How the side chains of a nanobody meet a helical target

The target, Coiled coil domain-containing protein from Candidatus Accumulibacter aalborgensis: MSTRRDEYIEKMKLQLDDVNAKMSALEAKAQEAKAGAHEKYQAEMAKLREQSQLAIAKLDELRAAGEDSWETMVAEMEKLRDAFIRSFHYFKSQI
The starting binder, a 113-residue nanobody: DVQLQASGGGSVQAGGSLRLSCVASQNIDSFLYMGWYRQVPGSQRERVALIFGRSTLIAGSVEGRFTISRDNAKNSIYLQMNNLKPEDSAVYYCRAQGEDDYWGQGTQVTVSS

The structures here are modelled, and so is every verdict on binding; no experiment stands behind either. Residues are numbered sequentially along each chain, not by an antibody scheme.

The site lies on two helical stretches of the target, one running from K47 to E61 and the other from M73 to A83. It mixes acids (E50, E61, E76), lysines (K47, K58, K79) and greasy patches (L54, A57, L80, A83). In the starting binder, CDR1 brings L32 against Q51, K79, L80 and A83, and Y33 against E50 and L54. In CDR2, L50 and F52 cover L54, while S55 hydrogen-bonds to K58 and E61. R47 in the framework and R95 in CDR3 both form salt bridges with E50. Each variant below changes the template, meaning the best design so far, and replaces it only if it is predicted to bind better.

Problem: The first variant combines F31→I + R54→F. F31, in CDR1, gives a backbone hydrogen bond to K79. R54, in CDR2, lies against T72, and its backbone hydrogen-bonds to E76. Do two greasy replacements help here?

Solution: The variant is predicted to bind more weakly, so the template stays. F54 rests on T72 and E76 and keeps the backbone bond, but I31 only grazes K79, and the backbone bond from D29 to K79 is lost too. The likely reason is that greasy side chains offer little to a charged lysine and glutamate, though the pair cannot be separated.

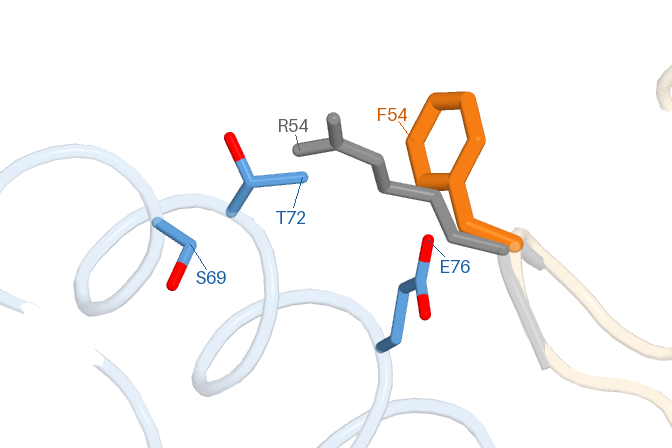
Close-up of R54→F, with the old side chain in gray, the new one in orange and the target's S69, T72 and E76 in blue. Throughout, dashed lines are the polar contacts of just the one model drawn; the text goes by what most predictions agree on, which may be fewer bonds.

Problem: F31→Y + F52→L adds a hydroxyl in CDR1 and trades an aromatic ring for a smaller side chain in CDR2. F31 has its backbone bond to K79, and F52 lies over L54, K58 and L80. What does the exchange do?

Solution: This is a poorer predicted binder, and the template is unchanged. Y31 has no lasting contact with the target. L52 touches E76 and L80 but no longer L54 or K58, and the backbone bonds from D29 to K79 and from R54 to E76 disappear. Leucine's smaller surface may be part of the cause, but two edits are in play.

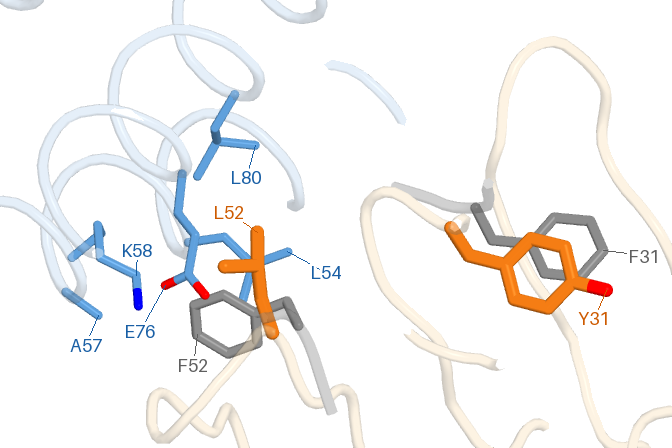
Close-up of F52→L and F31→Y, with the target's L54, A57, K58, E76 and L80.

Problem: F52→L can also be tried alone. The template's F52 covers L54, K58 and L80. Can leucine do that job by itself?

Solution: It is predicted to bind far more weakly, and the template stands. The model gives L52 no dependable position, so there are no new contacts to read. A plausible reading is that leucine, smaller and without a ring, fills this greasy spot less well.

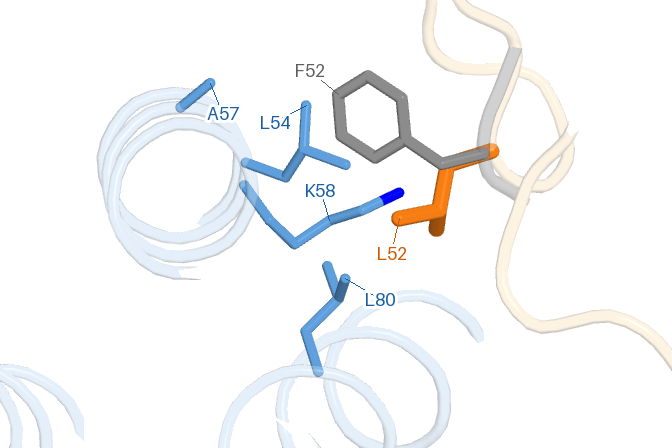
Close-up of F52→L, with the variant laid onto the earlier design's pose and the target's L54, A57, K58 and L80.

Problem: L32→M + S55→H touches two loops. L32, in CDR1, nestles among Q51, K79, L80 and A83; S55, in CDR2, hydrogen-bonds to K58 and E61. Are a more flexible greasy chain and a bulkier polar one tolerated?

Solution: The variant is a far poorer predicted binder, so nothing is carried forward. Neither M32 nor H55 can be placed reliably. Histidine's extra bulk beside K58 and E61 could be a factor, but the variant does not show which edit does the harm.

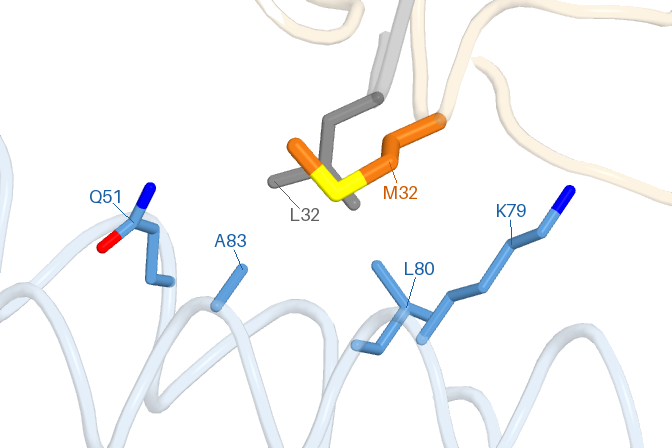
Close-up of L32→M, with the target's Q51, K79, L80 and A83.

Problem: R54→S shortens a CDR2 side chain and removes its positive charge. R54 rests on T72, and its backbone hydrogen-bonds to E76. Is the long arginine worth keeping?

Solution: The variant is predicted to bind more tightly, and S54 joins the template. Serine keeps the backbone bond to E76 and adds a second hydrogen bond to the same residue. The salt bridge from R95 to E50 drops out of the model, yet the prediction still improves. Probably a small polar side chain suits this spot beside an acid better than a long one.

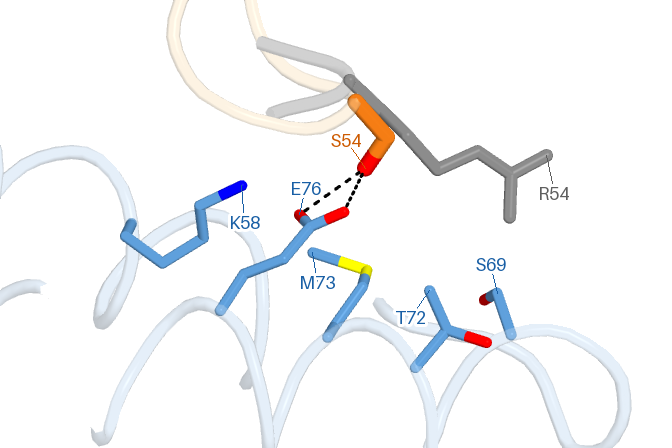
Close-up of R54→S, with the target's K58, S69, T72, M73 and E76.

Problem: R95→N removes a positive charge from CDR3. In the current template R95 makes only slight contact with E50. Does it still matter?

Solution: It appears to, because the variant is predicted to bind more weakly and R95 is retained. N95 finds no stable partner on the target. Asparagine is neutral, so it gives up the charge attraction to E50 that arginine can offer even without close contact.

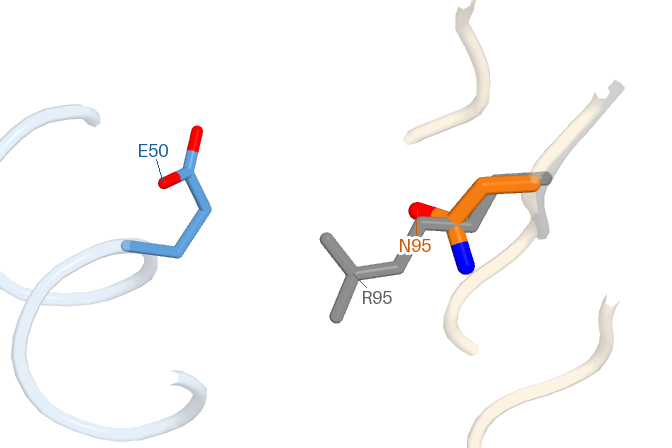
Close-up of R95→N, with the target's E50.

Problem: Y33→F + F52→L strips a hydroxyl from CDR1 and a ring from CDR2. Y33 sits against E50 and L54. F52 covers L54, K58 and L80, and its backbone hydrogen-bonds to K58. Can the interface spare both?

Solution: Far weaker binding is predicted, and the template is kept. F33 retains L54 but loses E50, and L32 lets go of Q51. L52 holds all the contacts of F52, and R95 even regains its salt bridge with E50, so the contacts do not account for so large a drop. Losing a polar group near E50 may contribute.

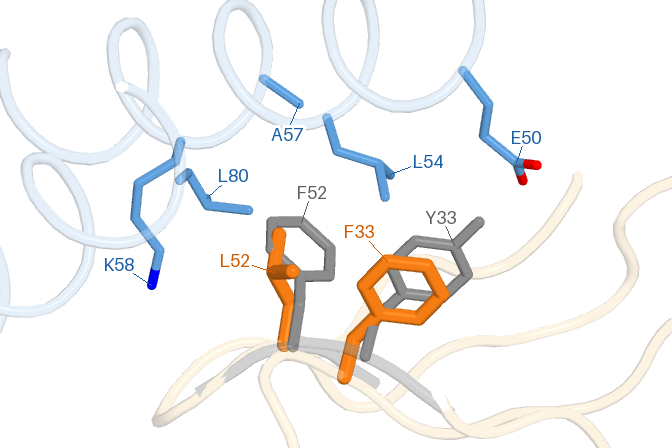
Close-up of F52→L and Y33→F, with the target's E50, L54, A57, K58 and L80.

Problem: Y33→K puts a positive charge where tyrosine lies against E50 and L54. Could a lysine gain from the nearby acid?

Solution: The variant is a far poorer predicted binder, and Y33 stays. The model does not settle K33 into a trustworthy position. Attraction to E50 evidently does not make up for the change in the prediction; the loss of the aromatic ring beside L54 is a likely reason.

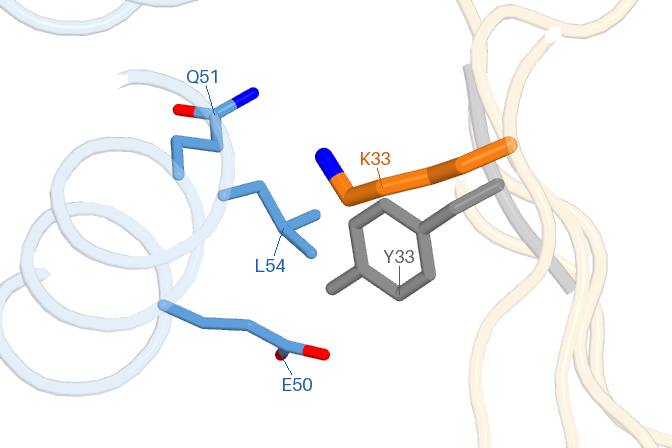
Close-up of Y33→K, with the target's E50, Q51 and L54.

Problem: G53→I gives a side chain to a CDR2 glycine that merely brushes E76. Does a greasy branched group make use of the space?

Solution: The prediction is far weaker binding, so G53 remains. I53 reaches T72 and its backbone hydrogen-bonds to E76, but the whole binder shifts on the target. L32 loses Q51 and A83, and Y33 loses E50, while R47, F52 and S54 pick up other contacts. Isoleucine's bulk, with no polar group to offer the charged surroundings, may be what disturbs the fit.

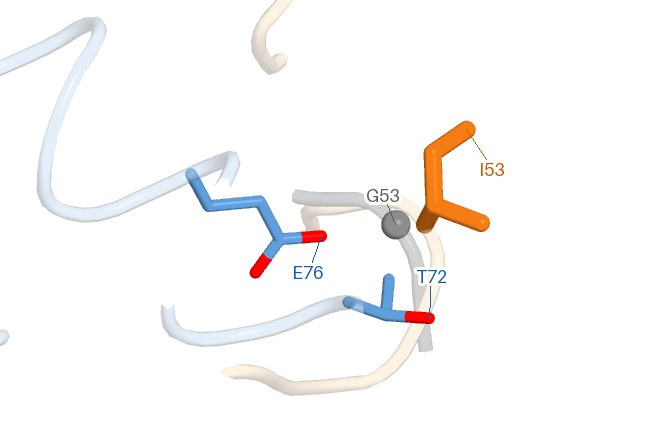
Close-up of G53→I, with the old binder laid onto the new pose and the target's T72 and E76.

Problem: Y33→W exchanges one aromatic residue for a larger one. Y33 again touches E50 and L54. Is more ring surface an advantage?

Solution: No, this variant is predicted to bind far more weakly, and the template holds. W33 stays on L54 but leaves E50, and L32 loses Q51. Tryptophan's size is a reasonable suspect, since aromatic character alone is preserved.

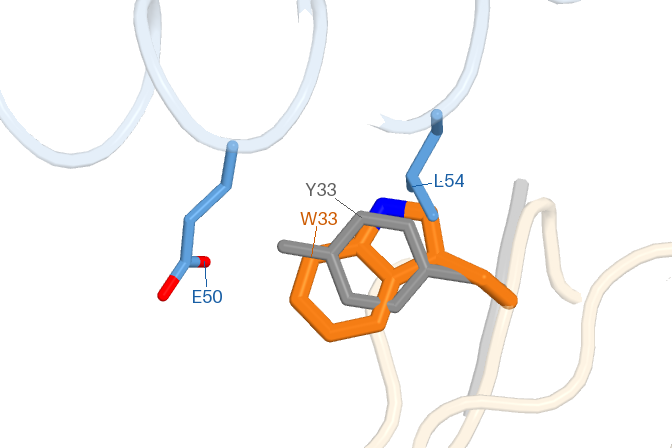
Close-up of Y33→W, with the target's E50 and L54.

Problem: F52→Y + S55→T makes two modest changes in CDR2, adding a hydroxyl to one residue and a methyl to the other. F52 covers L54, K58 and L80 with a backbone bond to K58; S55 hydrogen-bonds to K58 and E61. Do these additions pay?

Solution: The pair makes a better predicted binder, and both edits enter the template. Y52 keeps the three side-chain neighbors, adds E76 and hydrogen-bonds to that residue's backbone. T55 keeps both hydrogen bonds and also rests on A57, K58 and E61. S54 turns from E76 to K58 and E61, and Y33 gains a hydrogen bond to E50. Each new side chain keeps its predecessor's character while adding a little reach, which may be why they suit the site; their shares cannot be told apart.

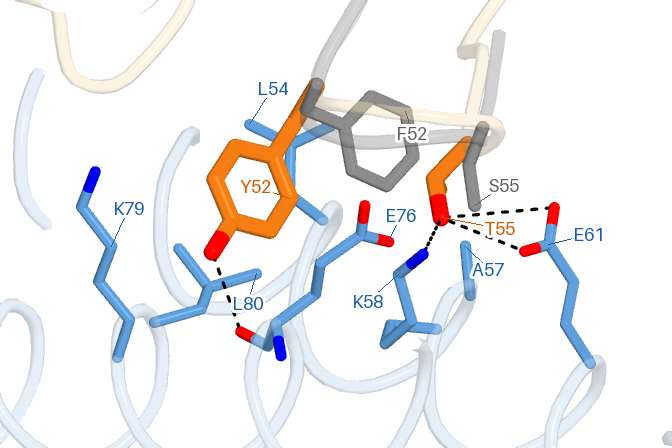
Close-up of F52→Y and S55→T, with the target's L54, A57, K58, E61, E76, K79 and L80.

Problem: L32→H places a polar ring where leucine meets Q51, K79 and A83. Can a hydrogen bond replace greasy contact?

Solution: The variant is predicted to bind far more weakly, and L32 is kept. H32 does hydrogen-bond to Q51 and still touches A83, but Y52 loses L54, K58 and its bond to the backbone of E76, gaining only K79. Histidine is more polar than leucine, a likely handicap beside A83 and L80.

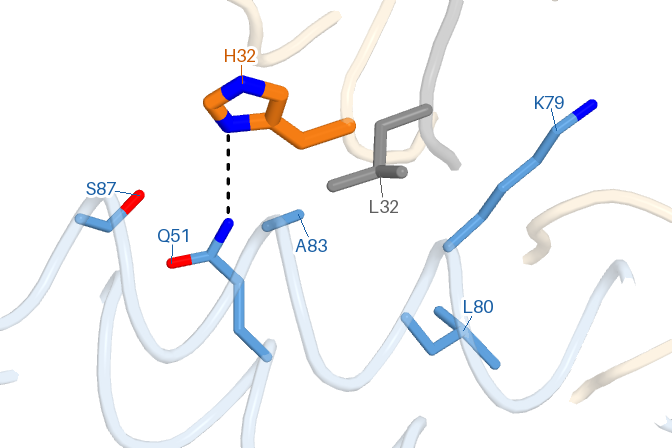
Close-up of L32→H, with the target's Q51, K79, L80, A83 and S87.

Problem: D29→L replaces an acid in CDR1 that just reaches K79. Is such a light contact dispensable?

Solution: Apparently not: this is a far poorer predicted binder, and D29 stays. L29 has no lasting contact, and Y52 loses K58 and the backbone of E76. Leucine cannot supply the negative charge that aspartate holds near K79, which may explain part of the loss.

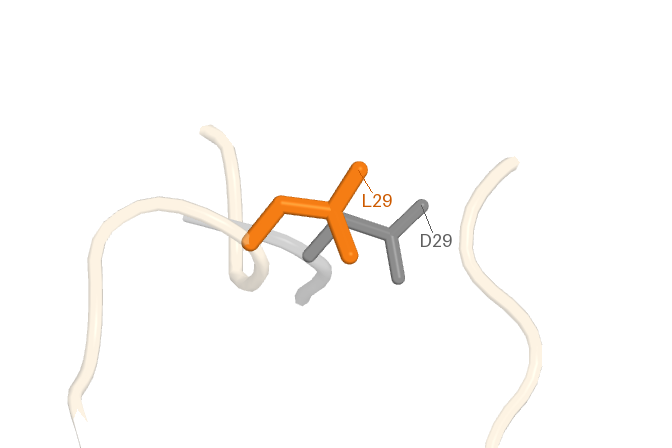
Close-up of D29→L, where no target residue is close enough to be drawn.

Problem: Y33→I removes both ring and hydroxyl. In the present template Y33 hydrogen-bonds to E50 and lies against E50 and L54. Is a compact greasy residue enough?

Solution: The variant is predicted to bind more weakly, leaving the template as it was. I33 keeps L54 but has no contact with E50, and L32 loses Q51. Isoleucine has no group that can hydrogen-bond to the acid, which fits the result.

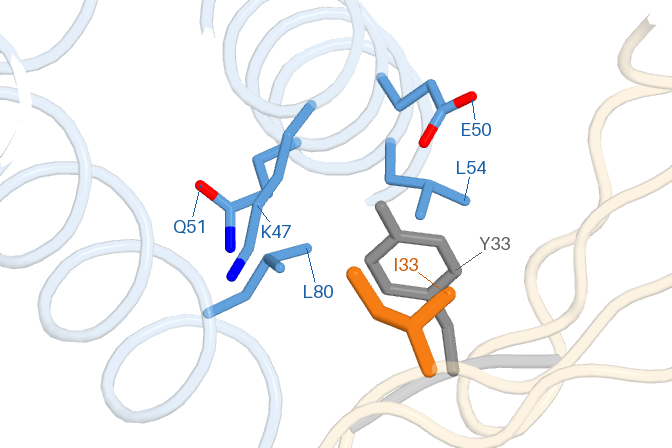
Close-up of Y33→I, with the target's K47, E50, Q51, L54 and L80.

Problem: F31→W enlarges a CDR1 side chain that, in the present template, has no stable contact with the target. Can a bigger ring find one?

Solution: Hardly, and the variant is predicted to bind far more weakly, so F31 is retained. W31 just reaches K79, while Y52 loses K58 and Q97 loses K47. Tryptophan's bulk may crowd the loop, though these few lost contacts do not fully explain so large a fall.

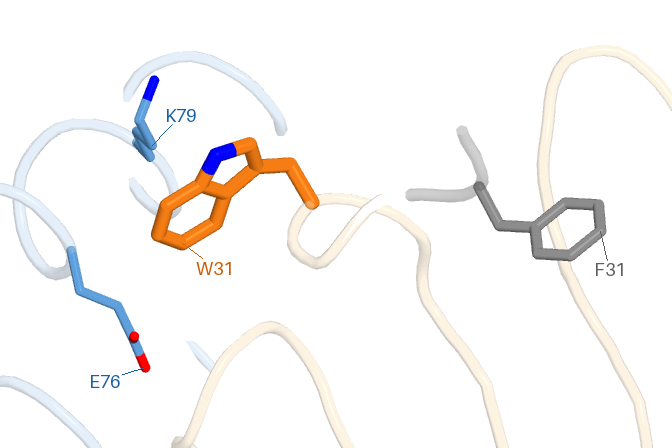
Close-up of F31→W, with the old binder laid onto the new pose and the target's E76 and K79.

Problem: G53→Y returns to the CDR2 glycine that only brushes E76, this time with a large aromatic residue carrying a hydroxyl. Does the loop accept it?

Solution: It does: tighter binding is predicted, and Y53 becomes part of the template. Y53 lies against E76 and hydrogen-bonds to K79, at the cost of the bond from S54 to K58. Tyrosine joins ring surface to a polar group, a sensible match for a spot between two charged residues.

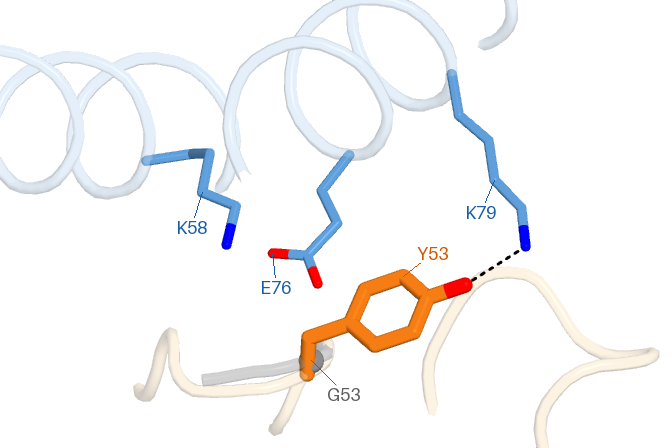
Close-up of G53→Y, with the target's K58, E76 and K79.

The best design overall carries four edits, F52→Y + G53→Y + R54→S + S55→T, all in CDR2, and is predicted to bind far more tightly than the starting binder: DVQLQASGGGSVQAGGSLRLSCVASQNIDSFLYMGWYRQVPGSQRERVALIYYSTTLIAGSVEGRFTISRDNAKNSIYLQMNNLKPEDSAVYYCRAQGEDDYWGQGTQVTVSS

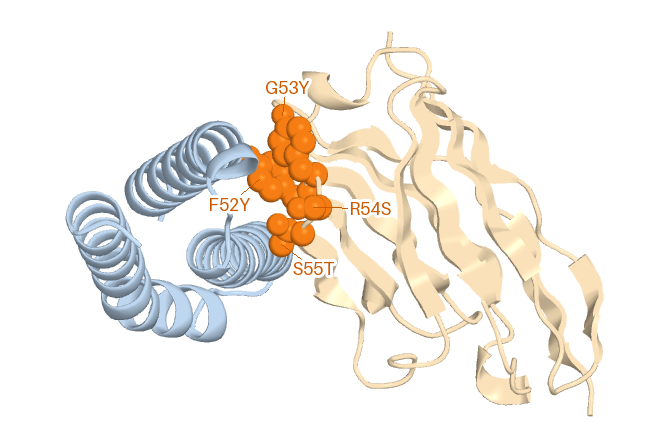
The whole final complex, with the target in pale blue, the binder in pale orange and the side chains that differ from the start as orange spheres.

What does this target want from a binder? The predictions favor a CDR2 rich in hydroxyls. Position 52 needs an aromatic ring: leucine does badly there alone and in both pairs, while tyrosine does well, though only alongside S55→T. Position 53 takes tyrosine, which can bond to K79, but not isoleucine. Position 54 favors small, polar serine over arginine; phenylalanine fares poorly there, but only in a pair. At position 55 threonine looks suitable and histidine doubtful, each judged only in company.

In CDR1, Y33 should stay. Phenylalanine, lysine, tryptophan and isoleucine all lose out, phenylalanine in a pair, which suggests that the site wants a ring of the right size and a hydroxyl near L54 and E50. L32 should remain greasy, since histidine fails and methionine is in a losing pair. D29 is best left acidic near K79, and F31 left alone: tryptophan hurts by itself, and isoleucine and tyrosine appear only in losing pairs.

Opposite E50, the predictions favor keeping the positive charge of R95; R47 also forms a salt bridge there but is never varied. What to avoid is greasy bulk beside the charged residues E76 and K79, and any swap that pulls CDR1 away from E50 and Q51.